Researcher: The target is an (S)-ureidoglycine aminohydrolase cupin domain-containing protein from Mesangiospermae.

Target sequence: MAPKGPSRHGAPFAVNRWGCPPSKFPWTYSAKETCYLLKGKVKVYPEGSADEYVEIKAGDFVVFPKGMSCTWDVSETVDKHYNFE

Starting antibody Fv: VH: DVQLQESGPSLVKPSQTLSLTCSVTGDSITRHFYSWIRKFPGNRLEYMGYVHGFDNIYYNPSLKSRISITRDTSKNQYYLDLNSVTTEDTATYYCANDLGLYWGQGTLVTVSA VL: DIVLTQSPATLSVTPGNSVSLSCRASQSVKKRLHWYQQKSHESPRLLIKYATELESGIPSRFSGSGSGTDFTLSINSVETEDFGMYFCQQVEDMPLTFGGGTKLEIK

Backbone model:
Amino acid sequence: MAPKGPSRHGAPFAVNRWGCPPSKFPWTYSAKETCYLLKGKVKVYPEGSADEYVEIKAGDFVVFPKGMSCTWDVSETVDKHYNFE
Amino acid sequence: DVQLQESGPSLVKPSQTLSLTCSVTGDSITRHFYSWIRKFPGNRLEYMGYVHGFDNIYYNPSLKSRISITRDTSKNQYYLDLNSVTTEDTATYYCANDLGLYWGQGTLVTVSA
Amino acid sequence: DIVLTQSPATLSVTPGNSVSLSCRASQSVKKRLHWYQQKSHESPRLLIKYATELESGIPSRFSGSGSGTDFTLSINSVETEDFGMYFCQQVEDMPLTFGGGTKLEIK
Repeated sequence: MAPKGPSRHGAPFAVNRWGCPPSKFPWTYSAKETCYLLKGKVKVYPEGSADEYVEIKAGDFVVFPKGMSCTWDVSETVDKHYNFE
Repeated sequence: DVQLQESGPSLVKPSQTLSLTCSVTGDSITRHFYSWIRKFPGNRLEYMGYVHGFDNIYYNPSLKSRISITRDTSKNQYYLDLNSVTTEDTATYYCANDLGLYWGQGTLVTVSA
Repeated sequence: DIVLTQSPATLSVTPGNSVSLSCRASQSVKKRLHWYQQKSHESPRLLIKYATELESGIPSRFSGSGSGTDFTLSINSVETEDFGMYFCQQVEDMPLTFGGGTKLEIK
């Protein structure tokens, strides 16, 4: 019998995943996003902030408010789960 | 394994809209960047833009309001529309994921009267 | 836009010899530079990602070096299947840009 493990319970974000390799790009949140980072490392610079950022790493749980614009500077390939509100 | 395949007309008349489809298999188009890139005669490459996830679209400023990139997640396809084409838009058009790491086979579009 | 200048435009080489291809950026792209090979009637093939990382399935005679503004693709002991076009691409800043290419041809 295949493992009945965490496939449904251990994947609370199973339908919503996104990722990218190291790169730098803009991001605008048209809805509030709850994000769990499975893999990776990224610096998130809020719009208008050239040197202020929040670093997000694997294992982090982050909420992005609706209407936020920012720049993502990904240093390690990202794989995330997310939900909108 | 992700595979990308471009489709659309190979001949478009000046002033019309060039419309292309990229069909993606092996992954969901909502999980990565998906891009359009073109190669002109003479081997010059131009990054046209991308779409990802949540209505986040980027267009190369060189294309201004002429370009539109859209998607249909139920078909796992994304699209390029380029308005008001001229003969200078003759190129091979590629779809690509991950900002250009993996490319489709390309489709030559000729703009001619 | 970040301009990538590839040199030389054409490089003639006898199979078995080694070559180096240059890509110079107008401003730092850190290590966010990729190298592609494109043969006639084919799509670009990724060779090196992030300046130095050999893509899976690419022969080890290919290698990449550099960071910042100066980058080199090296081919040790060129084989006949290596002839074609080579492009660099930066992925540091939008719009993403490509170099003008180097044609590698038989001497």

Modeller: All structures and binding effects here are predictions from computer models, not measurements.

Researcher: Numbering each chain sequentially, the first step is VH F54N with N56M. VH F54 rests on target W27, Y82 and F84, while VH N56 contacts W27 and hydrogen-bonds to the T28 backbone. Could the pair boost binding?

Modeller: No, it likely reduces binding. VH N54 keeps only target F84, and VH M56 lies against W27 and T28 without the hydrogen bond. Losing either the ring or the bond could explain it.

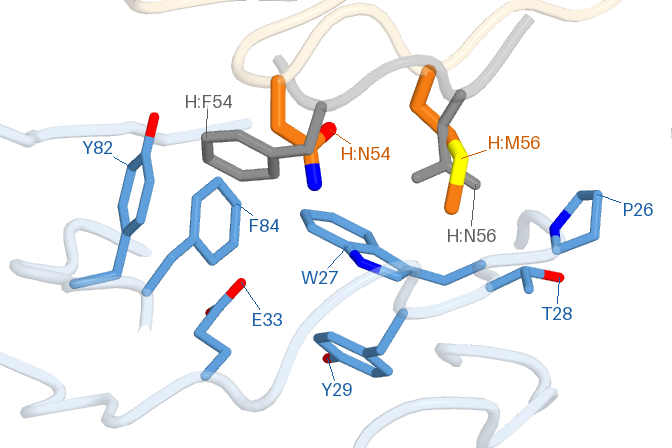
VH F54N and N56M near target W27, T28, Y82 and F84, with old side chains gray, new ones orange and target residues blue. Here and below, any dashes link polar atoms that lie close in one sampled model; some don't hold up in repeat predictions, and the text doesn't count them.

Researcher: VL K30 forms a salt bridge with target D73, and VL V91 grazes P22, S23 and K24. Is the K30E, V91L variant a poorer binder than the parent?

Modeller: Yes, it is predicted to be poorer. VL L91 adds no contact, and VL E30 loses the bridge, as expected when an acid replaces a base opposite an aspartate.

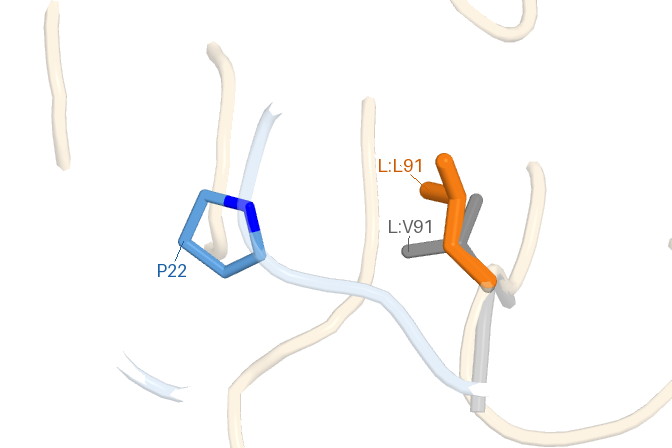
VL V91L beside target P22.

Researcher: VH T30 brushes target R17 and W18. If you tried T30L with F54E, replacing that ring on W27, Y82 and F84, what would you anticipate?

Modeller: A predicted decline. VH L30 stays peripheral, and VH E54 keeps target Y82 and F84 but loses W27. A ring probably covers this aromatic patch better.

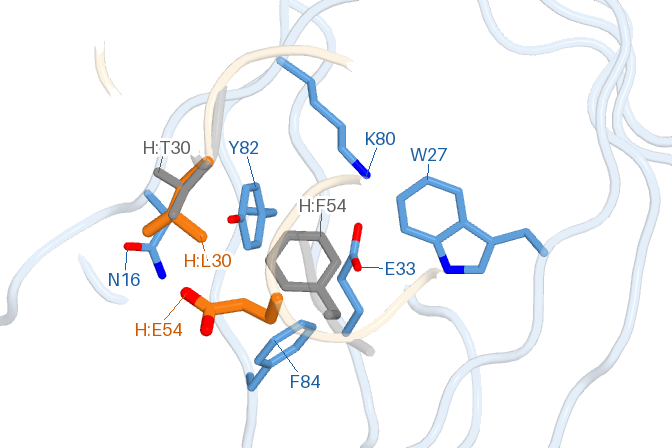
VH F54E and T30L with target N16, W27, Y82 and F84.

Researcher: VH G53 lightly touches target W18, and VH D98 sits against P21. What is the expected effect of G53L with D98N?

Modeller: They are expected to diminish binding. VH L53 only skims target Y82, and VH N98 loosens on P21. Contacts form with target F25 and P26, but VL E92 now lies near the like-charged D73, which may offset them.

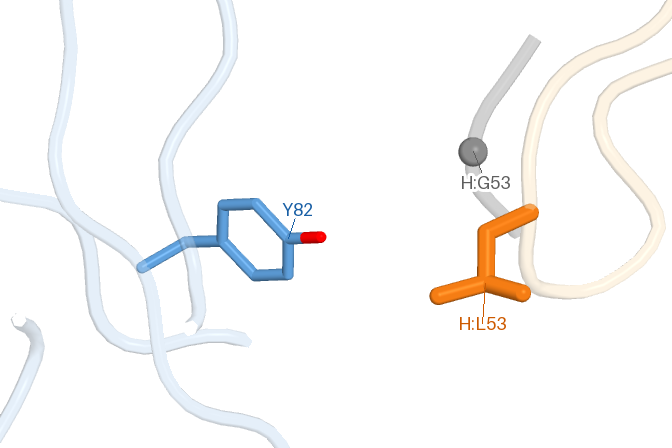
VH G53L beside target Y82.

Researcher: VH Y50 grazes target F25 and P26. VL R32 contacts S23, salt-bridges D73 and hydrogen-bonds to the V74 backbone. Do VH Y50I and VL R32N make the binder less effective?

Modeller: Yes, far less in the prediction, and no reliable binding pose emerges. Asparagine lacks arginine's reach and charge, a plausible cause, though the VH mutation may contribute.

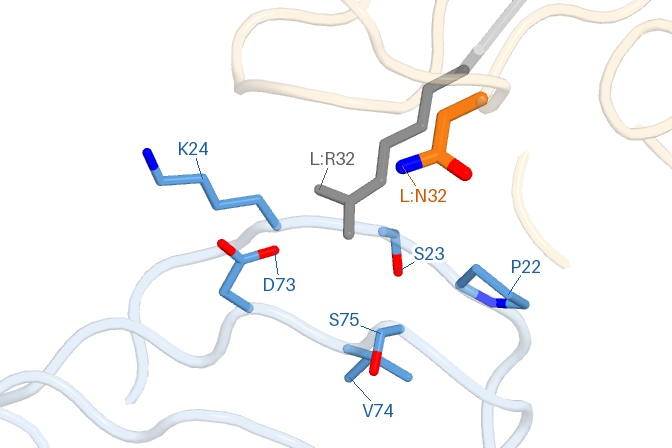
VL R32N with target S23, D73 and V74.

Researcher: Next, VL R32H changes that same arginine, and E92G removes a VL glutamate that brushes target K24. Stronger or weaker than the parent?

Modeller: Much weaker, as modelled, again with no dependable pose. Histidine is shorter and mostly neutral, so it probably cannot replace the links to target D73 and V74. The glycine's share is unclear.

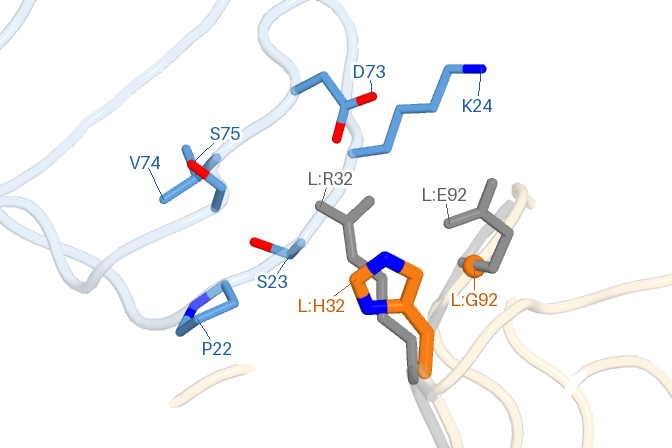
VL R32H and E92G overlaid on the parent's pose, with target K24, D73 and V74.

Researcher: VH F54 still covers target W27, Y82 and F84, and VH D98 meets P21. Could F54H with D98E boost binding?

Modeller: Yes, it likely does, and this becomes the parent. VH H54 keeps the aromatic contacts and adds hydrogen bonds to target E33 and K80. VH E98 stays on P21, and the VH G53 backbone bonds to Y82. A polar ring seems to suit an aromatic patch edged with charges, although the mutations aren't separated.

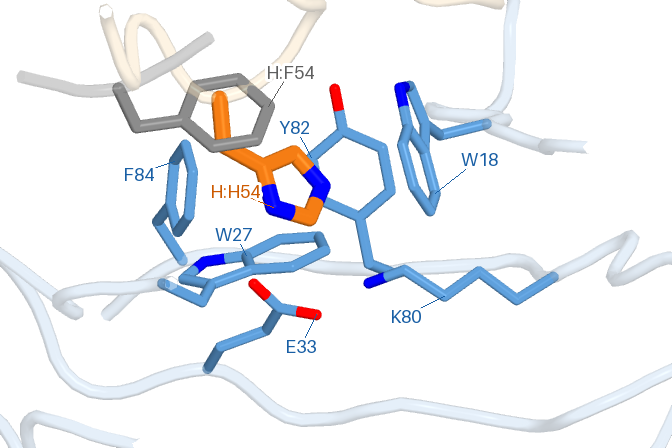
VH F54H among target W27, E33, K80, Y82 and F84.

Researcher: VH F33 nestles against target W18, C20 and F25. Is the F33L variant a poorer binder?

Modeller: Yes, poorer by prediction. VH L33 retains only target W18, and the VH G53 bond to Y82 disappears. With just one mutation, the cause is clearer: leucine appears too small to span this hydrophobic surface.

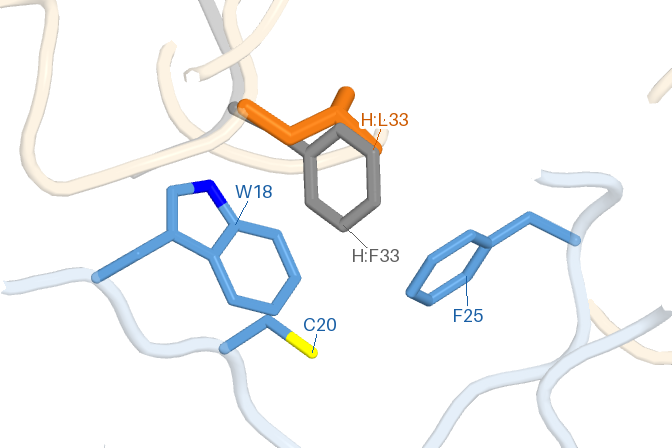
VH F33L with target W18, C20 and F25.

Researcher: VH T30 skims target R17, W18 and Y82, and VH R31 makes a backbone-to-backbone hydrogen bond with G19. What would you anticipate from T30V with R31S?

Modeller: Essentially no predicted change, so the parent stays. VH V30 makes the same light contacts, and VH S31 keeps the bond, which needs no particular side chain. VH H32 gains target G19, while VH G53 loses Y82.

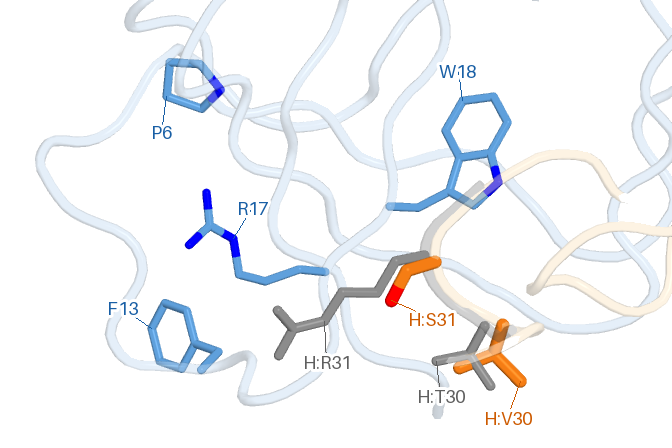
VH R31S and T30V near target R17 and W18.

Researcher: VL Y50 rests on target P22 and hydrogen-bonds to its backbone, while VL E92 grazes K24. What is the expected effect of Y50F with E92Y?

Modeller: They are expected to diminish binding. VL F50 contacts target P21 and P22 without the bond, and VL Y92 remains marginal. The salt bridge from VL K30 to target D73 also goes, which may matter more.

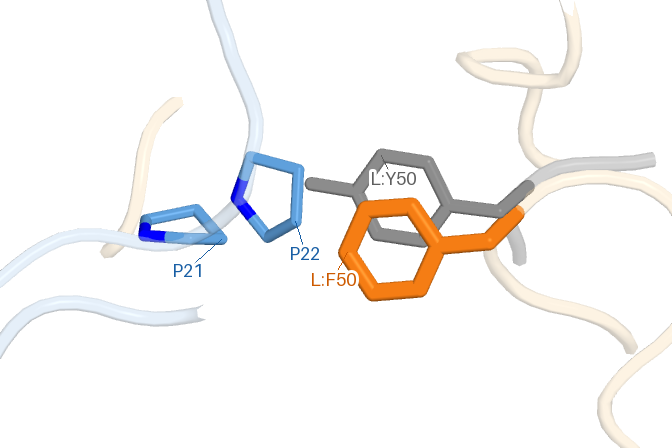
VL Y50F with target P21 and P22.

Researcher: VH D27 has no lasting target contact, and VH L101 brushes target P21. Do D27S and L101D make the binder less effective?

Modeller: Yes, less effective in the model. Neither new residue holds a contact, although VH E98 gains a hydrogen bond to target S23. An aspartate may be a poor neighbour for the nonpolar proline.

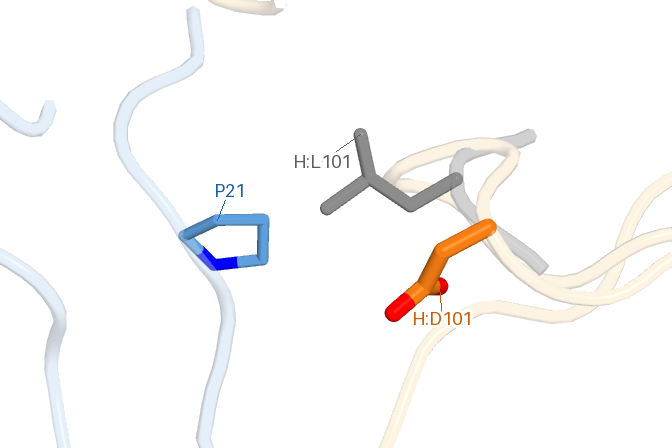
VH L101D near target P21.

Researcher: VH H52 lies on target W18 and W27, and VL R32 still holds S23, D73 and V74. Is VH H52V with VL R32Q stronger or weaker?

Modeller: Predicted weaker. VH V52 keeps both tryptophans, but the neutral VL Q32 merely grazes target P22 and S23. VH D55 gains a bond to target S30, while VH H54 loses W27 and E33. The missing salt bridge is a likely cost, but both sites suffer.

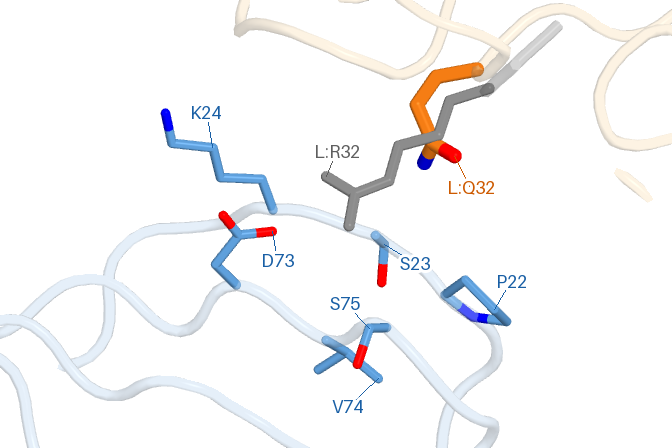
VL R32Q with target P22, S23, D73 and V74.

Researcher: Could VH D27H with N56H boost binding? The aspartate makes no stable contact, while the asparagine touches target W27 and bonds to the T28 backbone.

Modeller: No, it likely reduces binding sharply. Yet VH H56 keeps those contacts and adds a hydrogen bond to target W27, and VH H27 stays clear of the target. VL E92 approaches the like-charged D73, but the contacts don't explain so large a drop.

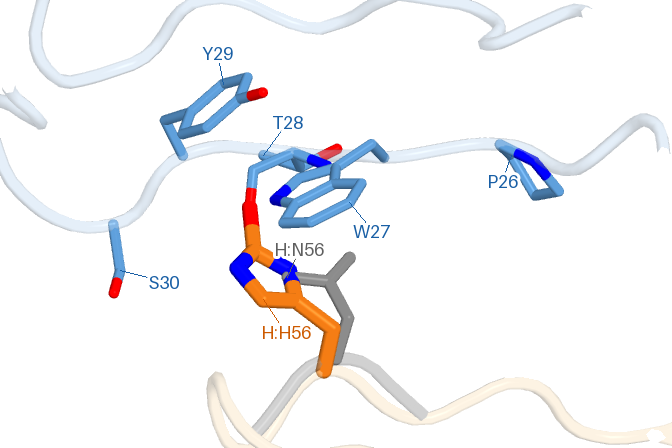
VH N56H with target W27 and T28.

Researcher: VH G53 bonds to target Y82 through its backbone, and VL Y50 has its contact and hydrogen bond with P22. Is VH G53Y with VL Y50D a poorer binder?

Modeller: No, it is predicted to be better, and becomes the parent. VH Y53 settles among target W18, W27, Y82 and F84 and hydrogen-bonds to E33 and K80. VH H54 trades Y82 and its K80 bond for Y29 and S30. VL D50 keeps P22 without the bond. The tyrosine is the probable driver, offering a ring and hydroxyl that leucine lacked, but it isn't tested alone.

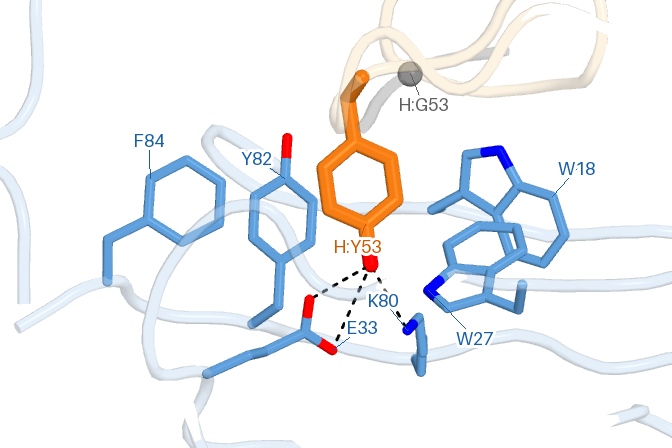
VH G53Y among target W18, W27, E33, K80, Y82 and F84.

Researcher: VH R31 now lies against the like-charged target R17 and still bonds to G19, and VL D50 touches P22. What would you anticipate from VH R31Y with VL D50V?

Modeller: Essentially no change in predicted binding, and the parent stays. VH Y31 keeps those contacts, removes the charge conflict and bonds to the target V15 backbone. VL V50 still touches P22. Both positions seem tolerant, unless opposing effects cancel.

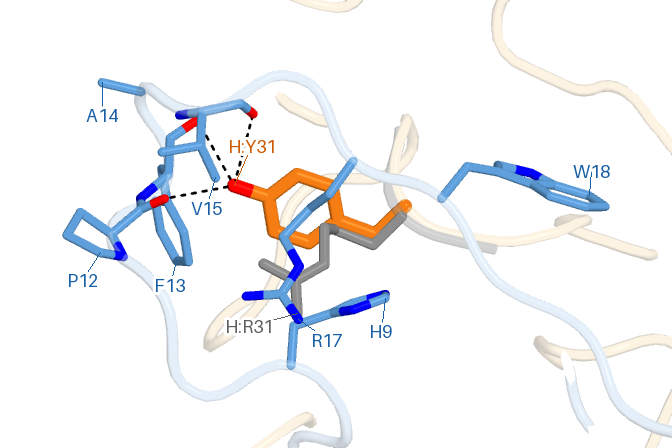
VH R31Y with target V15, R17 and W18.

Researcher: VL V91 now contacts target S23 and shares a backbone hydrogen bond with K24. What is the expected effect of V91M?

Modeller: It is expected to enhance binding, and is carried forward. VL M91 keeps both interactions and also reaches target P21. Its flexible, unbranched chain probably extends where valine, and leucine earlier, do not.

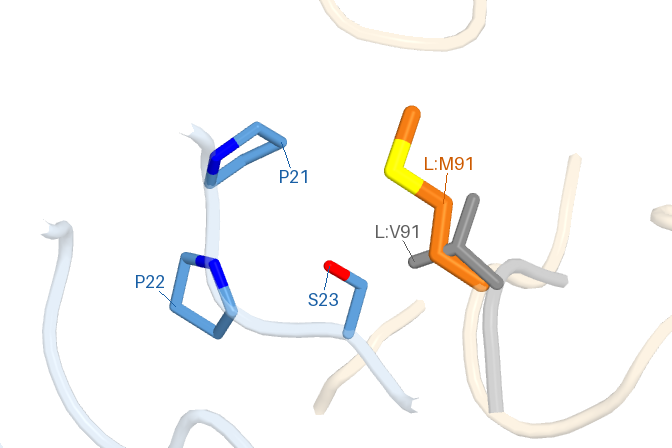
VL V91M with target P21, P22 and S23.

Researcher: VH F33 covers target W18, C20, F25 and W27. VL R32 contacts P22 and S23 and bonds to D73 and V74. Do VH F33Y and VL R32N make the binder less effective?

Modeller: Yes, far less as predicted, with no trustworthy pose. Every variant lacking this arginine fares worse, though each has a second mutation. Here the added hydroxyl may also sit badly on a hydrophobic surface.

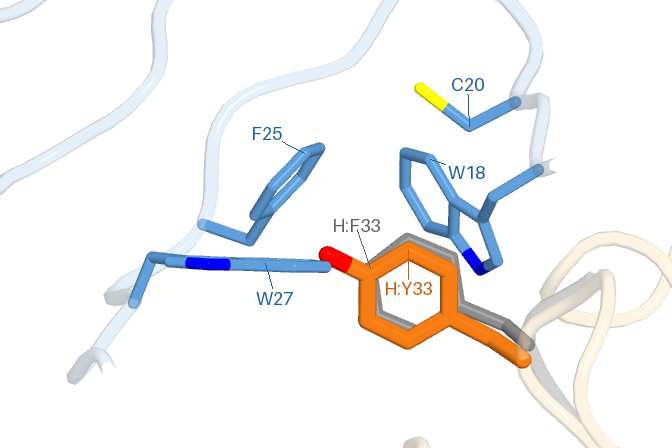
VH F33Y overlaid on the parent's pose, with target W18, C20, F25 and W27.

Researcher: Which design is best overall?

Modeller: The one with VH G53Y, F54H and D98E plus VL Y50D and V91M. It is predicted to bind far better than the start, and its modelled interface is confident.

Final sequence: VH: DVQLQESGPSLVKPSQTLSLTCSVTGDSITRHFYSWIRKFPGNRLEYMGYVHYHDNIYYNPSLKSRISITRDTSKNQYYLDLNSVTTEDTATYYCANELGLYWGQGTLVTVSA VL: DIVLTQSPATLSVTPGNSVSLSCRASQSVKKRLHWYQQKSHESPRLLIKDATELESGIPSRFSGSGSGTDFTLSINSVETEDFGMYFCQQMEDMPLTFGGGTKLEIK

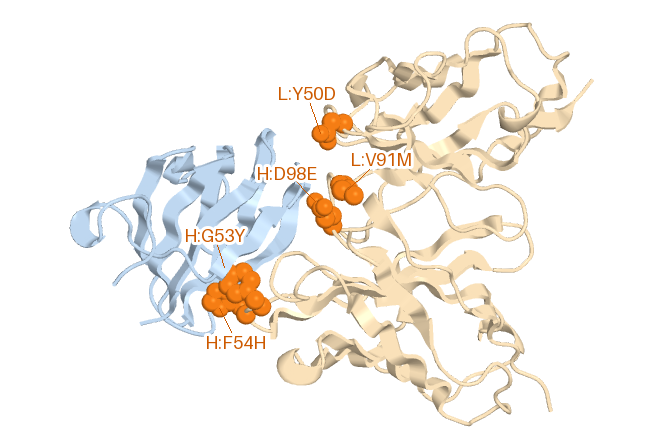
The final complex, with the target pale blue, the binder pale orange and side chains that differ from the start as orange spheres.

Researcher: What does this target want from a binder?

Modeller: The predictions favor polar rings, VH Y53 and H54, on the aromatic patch around target W27 and F84, where they can hydrogen-bond to E33, K80 or S30. They favor phenylalanine at VH 33 over target W18, C20 and F25, and asparagine at VH 56 for the T28 backbone. Target P21 suits nonpolar contact from VL M91 and VH L101, and target D73 suits the positive charges of VL K30 and R32. VH 31 and VL 50 appear more permissive.

They disfavor shrinking VH F33, removing the ring at VH 54, bringing acids near target D73 and, most consistently, replacing VL R32.